Student: The target is an M67 family metallopeptidase from an Alphaproteobacteria bacterium: MTVSAVSLAAADLAALARAAEETFPDEACAILEGTVTGTVVQVERVHLAPNVAADRRLAFEVDPRVLLRLHRELRGTPRDIVGVWHSHPDGNATPSATDFARTYDPSLAWIITGVTGAGATASRAFRVDSVAFAEVALTERRS

The starting binder is a nanobody: DVQLVESGGGLVQPGGSLRLSCAASESISGFGAMAWYRQGPGEQRELVAVIYQNGITDYADSVKGRFTISRDNAKNMVYLLMSNLRPEDTAVYYCNRLLPAPWGQGTQVTVSS

Computed backbone of the complex, before any changes:
Amino acid sequence: MTVSAVSLAAADLAALARAAEETFPDEACAILEGTVTGTVVQVERVHLAPNVAADRRLAFEVDPRVLLRLHRELRGTPRDIVGVWHSHPDGNATPSATDFARTYDPSLAWIITGVTGAGATASRAFRVDSVAFAEVALTERRS
Amino acid sequence: DVQLVESGGGLVQPGGSLRLSCAASESISGFGAMAWYRQGPGEQRELVAVIYQNGITDYADSVKGRFTISRDNAKNMVYLLMSNLRPEDTAVYYCNRLLPAPWGQGTQVTVSS
Repeated sequence: MTVSAVSLAAADLAALARAAEETFPDEACAILEGTVTGTVVQVERVHLAPNVAADRRLAFEVDPRVLLRLHRELRGTPRDIVGVWHSHPDGNATPSATDFARTYDPSLAWIITGVTGAGATASRAFRVDSVAFAEVALTERRS
Repeated sequence: DVQLVESGGGLVQPGGSLRLSCAASESISGFGAMAWYRQGPGEQRELVAVIYQNGITDYADSVKGRFTISRDNAKNMVYLLMSNLRPEDTAVYYCNRLLPAPWGQGTQVTVSS
């Protein structure tokens, strides 16, 4: 299965942008909960998580307690962990070599938000393939 | 690029024991928490055991007291010792991080009733 798009509520995208701004100059991170419909990842909840990486300005590591809780809560439900979000404090919403070196399940979607001292810039979505991140559509749902 | 190879599965009678092994292609000391998952026929993959970097463990209720996860960072190995196996434990078993890396082939455990 190949992800072609990631869809999330406009309010959730705004909350991620605020988290990026509040966490700057460290990387912020979150876990994306939802479902997959065809090739579209439908994000239904966003779970902000502490970044527990040793050097949070350059890397992220999602707090494992958030991941464990979600694995337990979602078991037996139709929803799953479907992706990860993190911010780039250099303002660049492009995956880095460090991001790729941390190879994740290719079924997980990625959202990256650039952020600077002036605020959040752009958010972009990606899938992982065997050689690189490939950009996919990021669609906002309005209420 | 991390590769995870599971082994040690097989056919066992109820009440029996198996030890599963997971070999990582790179150092697991930097991975944080490691976990075992399983997937039965027609089921979703489920988390069964986790071991944190500091050695603390946690288990699904269905396996608590019967399964033991351990890690050997020097050898890049994670283990799952399974005791008192039941037919319900029949599944393909996978090791991974909590935010998963690409999945390995897994190892089949079959408990005949």

How does it sit on the target?

Tutor: Every structure and binding outcome here is computed rather than measured. Numbering runs sequentially along each chain, with no antibody scheme.

In the binder's CDR3 loop, Leu98 rests on target Pro64 and Leu67, while Leu99 reaches hydrophobic residues including target Val84. Binder Arg97, Pro100 and Trp103 hydrogen-bond to the target loop from Thr103 to Asp105. CDR2 and the framework lie along the target's helical stretch from Pro64 to Arg72.

Student: Suppose we introduce Phe31 to Gly and Pro102 to Val into the binder. What happens to binding?

Tutor: Predicted binding decreases sharply. Binder Phe31 has no consistent partner, whereas Pro102 lies against target Thr103, Tyr104 and Pro106. The design cannot be placed reliably, so neither substitution can be singled out.

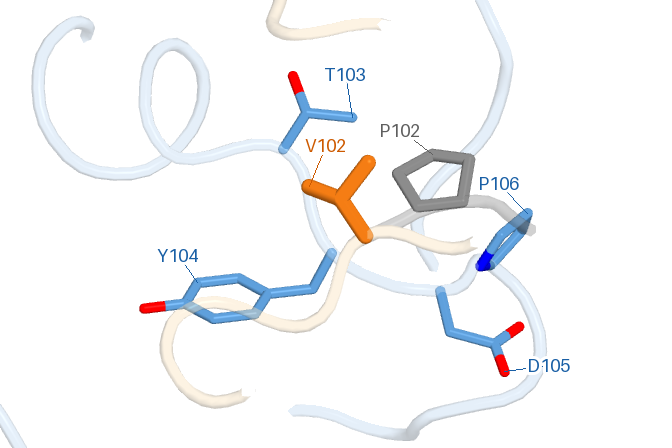
Pro102 to Val is overlaid on the earlier pose, with the old side chain gray, the new one orange and target Thr103 through Pro106 blue. Only one of the repeated predictions is pictured each time, with dashes for its possible hydrogen bonds; a bond that most other predictions lack is treated as absent in the text.

Student: What would you expect from Pro100 to Asn?

Tutor: Expect weaker binding, likely. The proline's backbone hydrogen-bonds to that of target Asp105, and with asparagine the pose becomes uncertain. Proline's ring restricts the backbone, which may hold CDR3 in a suitable shape.

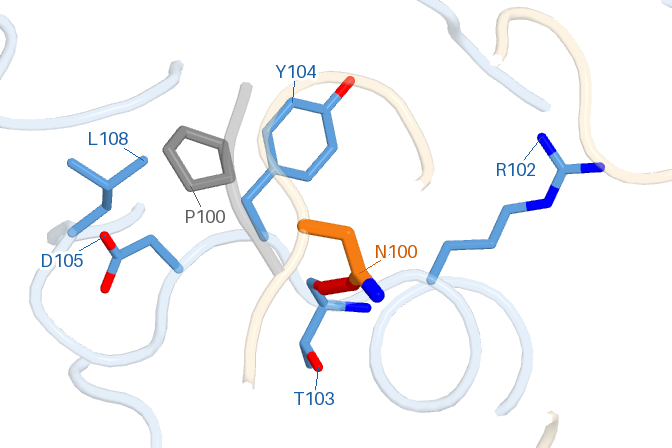
Pro100 to Asn is shown with target Tyr104, Asp105 and Leu108.

Student: Is the design with Asp58 to Phe and Ala101 to Gly predicted to be the better binder?

Tutor: Yes, predicted better, and it becomes the parent sequence on which we build. Binder position 58 trades contact with target Leu68 and a salt bridge to Arg72 for packing against Pro64 and Arg65, whose hydrocarbon portions plausibly suit an aromatic ring. Position 101 only grazes the target either way. Binder Glu43 gains a salt bridge to target Arg75, while CDR3 gives up some contacts. Either substitution could contribute.

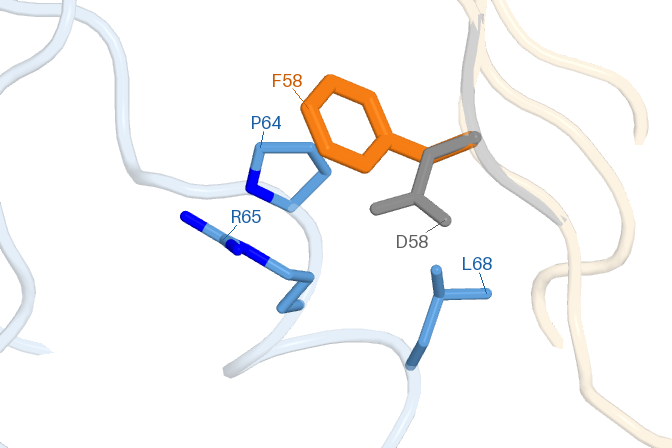
Asp58 to Phe is shown with target Pro64, Arg65 and Leu68, the old binder overlaid on the new pose.

Student: Good or bad for binding: Tyr59 to Asp with Pro102 to Lys?

Tutor: Bad, by prediction. Binder position 59 only brushes target Leu68 before and after, but lysine loses the proline's snug contact with target Thr103. That loosening may matter, though the aspartate could share responsibility.

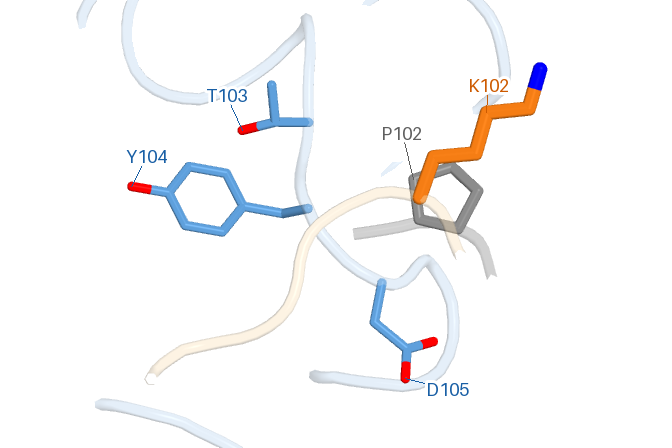
Pro102 to Lys is shown with target Thr103, Tyr104 and Asp105.

Student: What happens with Phe58 to His and Leu98 to Ile?

Tutor: Predicted binding falls steeply. In the parent sequence, both residues touch target Pro64, with Phe58 also on target Arg65 and Leu98 on target Leu67. Histidine is more polar and isoleucine branches nearer the backbone, so either might disturb that fit, but there is no dependable pose to inspect.

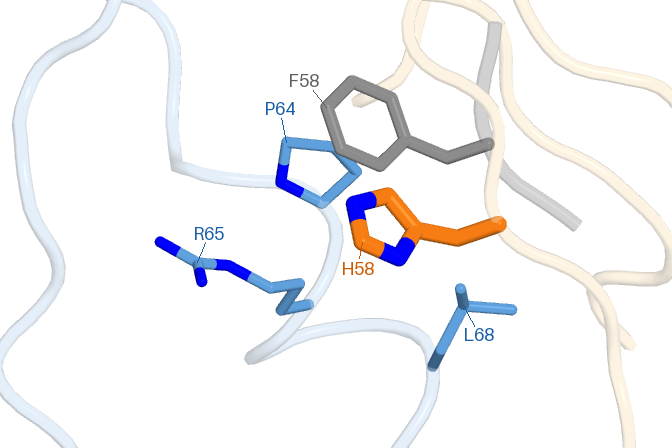
Phe58 to His is shown with target Pro64, Arg65 and Leu68.

Student: What would you expect from Gly30 to Ser and Gly32 to Asn?

Tutor: Expect stronger binding, probably, and both join the parent sequence. In CDR1, Gly32 hardly reaches target Glu61, whereas asparagine lies against it and forms a hydrogen bond, a natural role for an amide beside a carboxylate. Ser30 hydrogen-bonds to target Arg102, as the glycine backbone already does. Binder Tyr52 loses its bond to the backbone of target Val62. The asparagine looks the likelier contributor, though this pair alone cannot establish that.

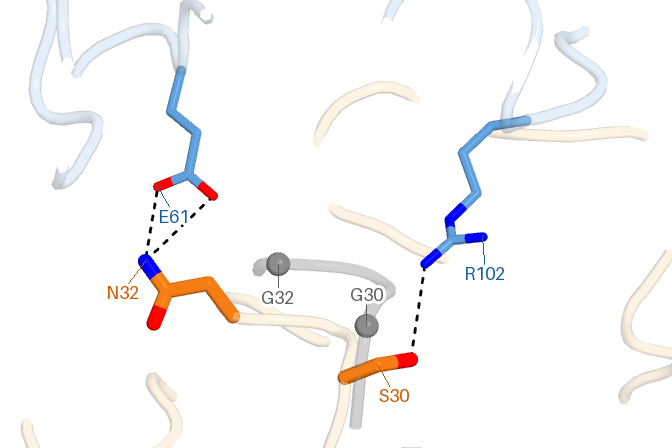
Gly32 to Asn and Gly30 to Ser are shown with target Glu61 and Arg102.

Student: Does Arg97 to Glu with Pro102 to Glu make a better binder?

Tutor: No, predicted far worse. Binder Arg97 sits against target Arg102 despite their shared charge, and hydrogen-bonds to the backbone of target Thr103. Glu97 replaces those contacts with a salt bridge to that arginine. Binder Glu102 loses the proline's packing on target Thr103, and binder Asp1 loses its bond to the same threonine. Matching charges apparently cannot make up for the combined losses.

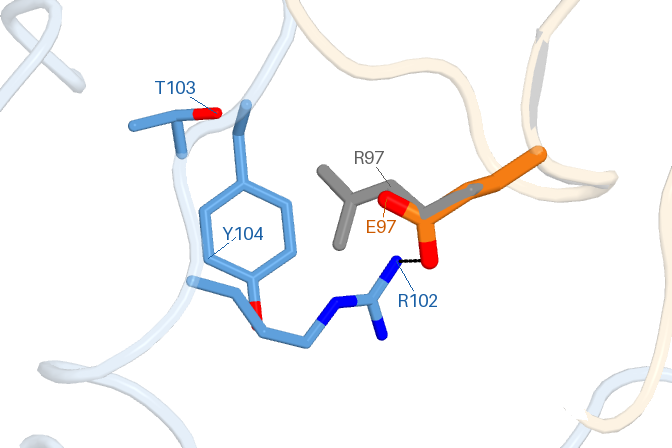
Arg97 to Glu is shown with target Arg102, Thr103 and Tyr104.

Student: Good or bad for binding: Ala33 to Gln?

Tutor: Very good: predicted binding is much stronger, and Gln33 enters the parent sequence. Alanine makes no lasting contact, but glutamine lies against target Glu61 and hydrogen-bonds to the backbone of target Val62. This lone substitution earns the credit, probably because its length carries an amide to a backbone that alanine cannot reach.

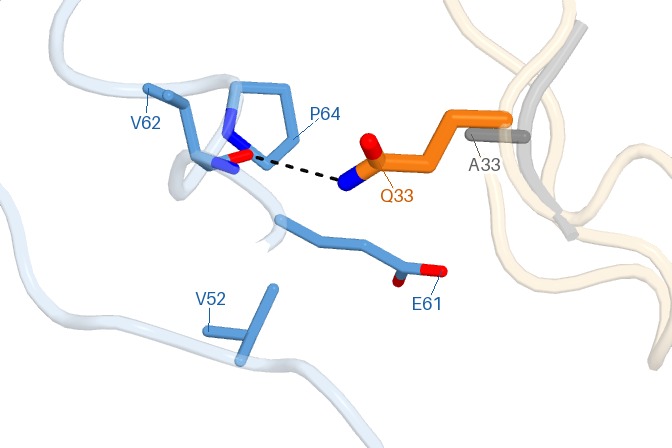
Ala33 to Gln is shown with target Val52, Glu61, Val62 and Pro64.

Student: Suppose we change Ser30 to Gly. What happens?

Tutor: Predicted binding stays about level, and the parent sequence keeps serine. Its hydrogen bond to target Arg102 fades to a glancing contact, so that bond seems dispensable. This also points to Asn32 as the source of their earlier joint gain.

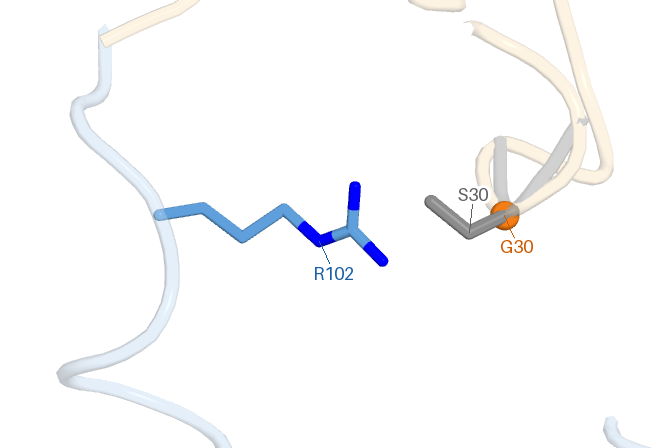
Ser30 to Gly is shown with target Arg102.

Student: What would you expect from Arg97 to His and Leu98 to Phe?

Tutor: Expect much weaker binding. Histidine may fall short of arginine's bond to target Thr103, and phenylalanine may crowd leucine's place on target Pro64 and Leu67. Both are guesses, since no trustworthy pose emerges.

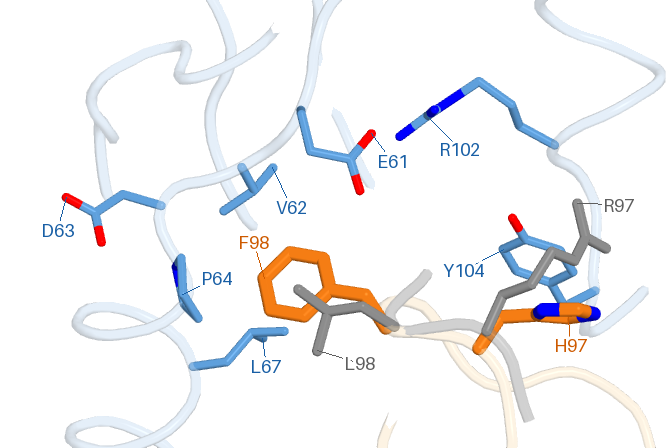
Arg97 to His and Leu98 to Phe are shown with target Pro64, Leu67, Arg102 and Tyr104.

Student: Is Ser30 to Ala with Gly101 to Val predicted to be better?

Tutor: No, predicted worse. Alanine drops the bond to target Arg102, and valine, like glycine, merely skims target Thr103 through Asp105. Binder Arg97, however, loses its hold on target Arg102 and Thr103. Since serine's bond seems dispensable, I suspect the branched valine shifts CDR3.

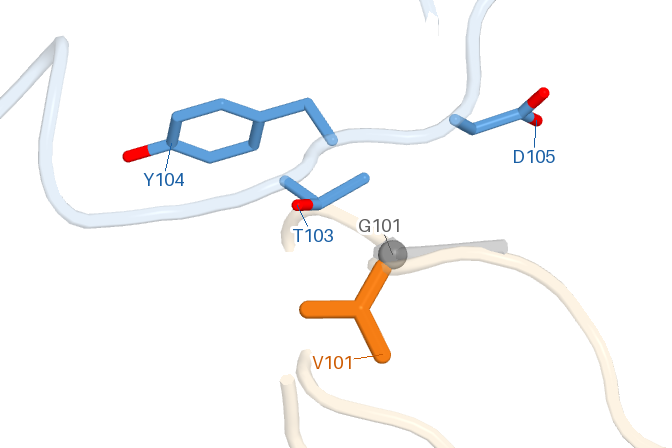
Gly101 to Val is shown with target Thr103, Tyr104 and Asp105.

Student: Good or bad for binding: Phe58 to Arg?

Tutor: Very bad, the prediction says. Arginine leaves the ring's site on target Pro64 and Arg65 to form a salt bridge with target Glu61. Binder Asn32 loses its hydrogen bond to that glutamate, and binder Gln33 its packing there. The arginine seems to compete for a partner that CDR1 already engages.

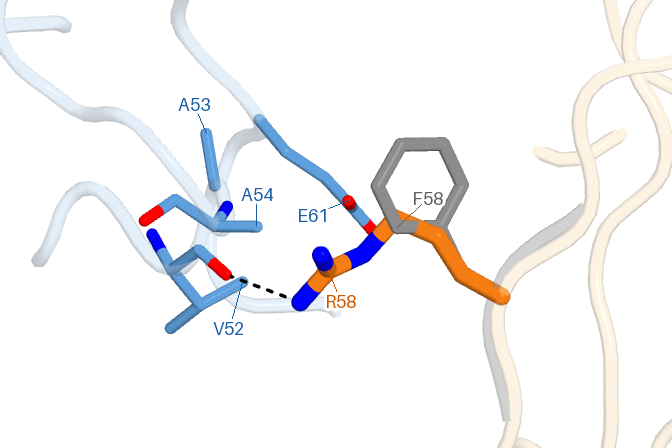
Phe58 to Arg is shown with target Val52, Ala53, Ala54 and Glu61, the old binder overlaid on the new pose.

Student: What happens if we introduce Phe31 to Asp?

Tutor: Predicted binding stays put, and the parent sequence retains Phe31. Packing against target Arg102 gives way to a salt bridge, and the backbone of binder Ser30 gains a bond to the same residue. Arginine offers both a flat face and a charge, and here either seems to serve.

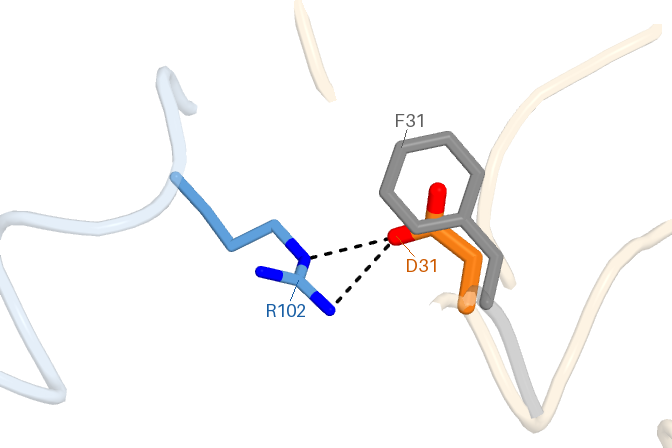
Phe31 to Asp is shown with target Arg102.

Student: What would you expect from Ser30 to Gly with Pro100 to Gly?

Tutor: Expect weaker binding, likely. Position 30 lets go of target Arg102, while position 100 loses its backbone bond to target Asp105 and its contact with target Leu108. Binder Leu99 takes over that bond, but Arg97 loses its own to target Thr103. Ser30 to Gly alone is about neutral, so a more flexible CDR3 is the likelier cause.

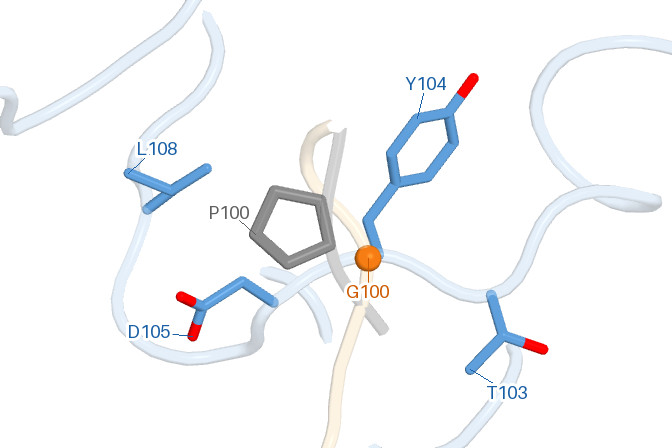
Pro100 to Gly is shown with target Thr103, Tyr104, Asp105 and Leu108.

Student: Does Leu99 to Ile with Gly101 to Tyr give a better binder?

Tutor: No, predicted worse. Isoleucine keeps target Val62 and Val84 but exchanges Phe60 for Tyr104 and Trp110. The new tyrosine settles against target Thr103, which glycine scarcely meets, while binder Arg97 again loses its packing and backbone bond. Added bulk may displace that arginine, although the two substitutions are not separated.

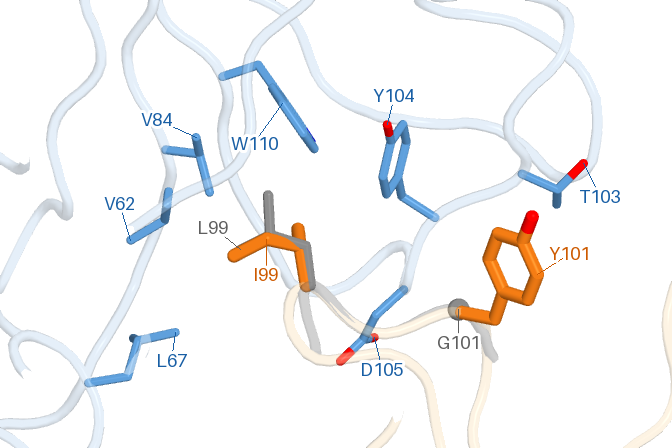
Leu99 to Ile and Gly101 to Tyr are shown with target Val62, Val84, Thr103, Tyr104 and Trp110.

Student: Good or bad for binding: Leu98 to Phe alone?

Tutor: Bad, with a large predicted loss. Leucine fits against target Pro64 and Leu67, whereas the phenylalanine design finds no convincing placement, perhaps because the ring is too bulky. This substitution could account for the earlier loss alongside Arg97 to His, leaving histidine's own effect unknown.

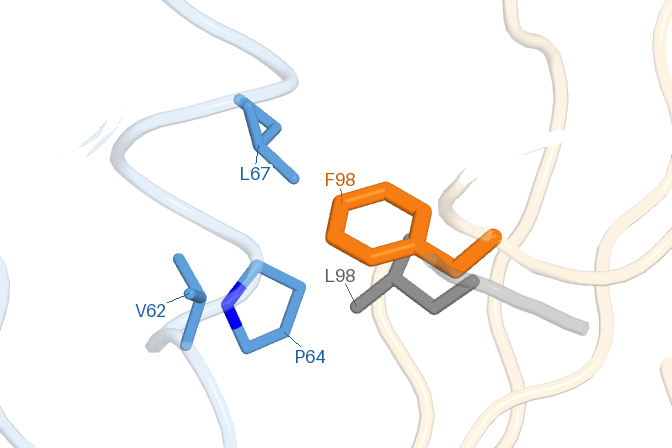
Leu98 to Phe is shown with target Val62, Pro64 and Leu67.

Student: Suppose we introduce Pro100 to Ile. What happens?

Tutor: Predicted binding decreases greatly. Isoleucine lies against target Arg102 through Tyr104, giving up proline's contacts with target Asp105 and Leu108. Binder Gln33 also loses target Glu61 and Val62. Asparagine and glycine designs fare poorly too, which suggests that proline's backbone shape matters more than its hydrophobicity.

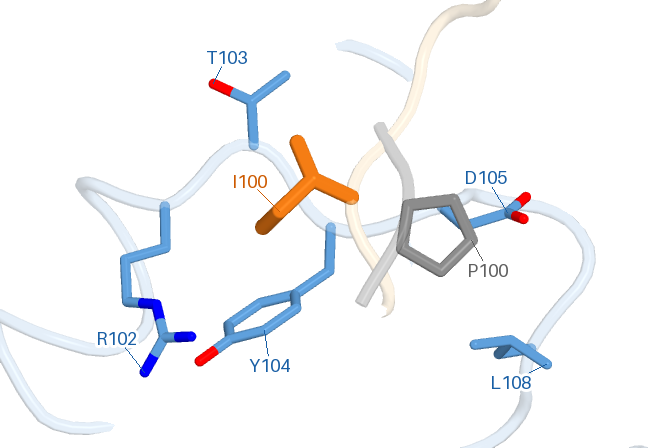
Pro100 to Ile is shown with target Arg102 through Asp105 and Leu108.

Student: What would you expect from Phe58 to Arg with Gly101 to Asn?

Tutor: Expect far weaker binding. The design removes the ring from target Pro64 and Arg65 and adds a side chain where glycine skirts target Thr103 through Asp105. Its pose is too uncertain to interpret. Arg58 alone brings a large predicted loss, so asparagine's share is unclear.

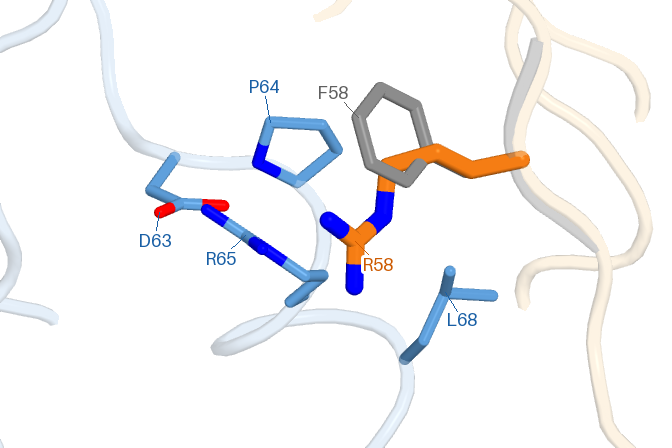
Phe58 to Arg is overlaid on the earlier pose with target Asp63, Pro64, Arg65 and Leu68.

Student: Which design comes out best overall?

Tutor: The one carrying Gly30 to Ser, Gly32 to Asn, Ala33 to Gln, Asp58 to Phe and Ala101 to Gly, predicted to bind far better than the start: DVQLVESGGGLVQPGGSLRLSCAASESISSFNQMAWYRQGPGEQRELVAVIYQNGITFYADSVKGRFTISRDNAKNMVYLLMSNLRPEDTAVYYCNRLLPGPWGQGTQVTVSS

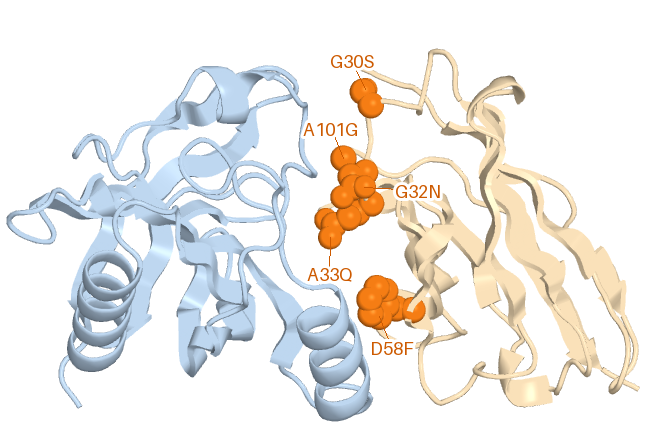
The final complex has the target pale blue and the binder pale orange, with side chains that differ from the start as orange spheres.

Student: So what does this target want from a binder?

Tutor: The predictions favor a closely fitted hydrophobic center with hydrogen bonds around it. Binder Phe58 and Leu98 cover the area around target Pro64, and binder Leu99 meets target Phe60, Val62 and Val84. CDR1 amides engage target Glu61 and Val62, with the clearest evidence for Gln33 and indirect support for Asn32. Along target Arg102 through Asp105, the favored binder keeps Arg97, a rigid Pro100, a small residue at 101 and Pro102, though only Pro100 is varied alone. Framework Glu43, Glu46 and Asp61 pair with target Arg75 or Arg72, but their importance is untested.

Binder positions 30 and 31 allow some variety. The predictions argue against arginine at 58, phenylalanine at 98, replacing Pro100, and gaining a salt bridge at the expense of existing packing and hydrogen bonds.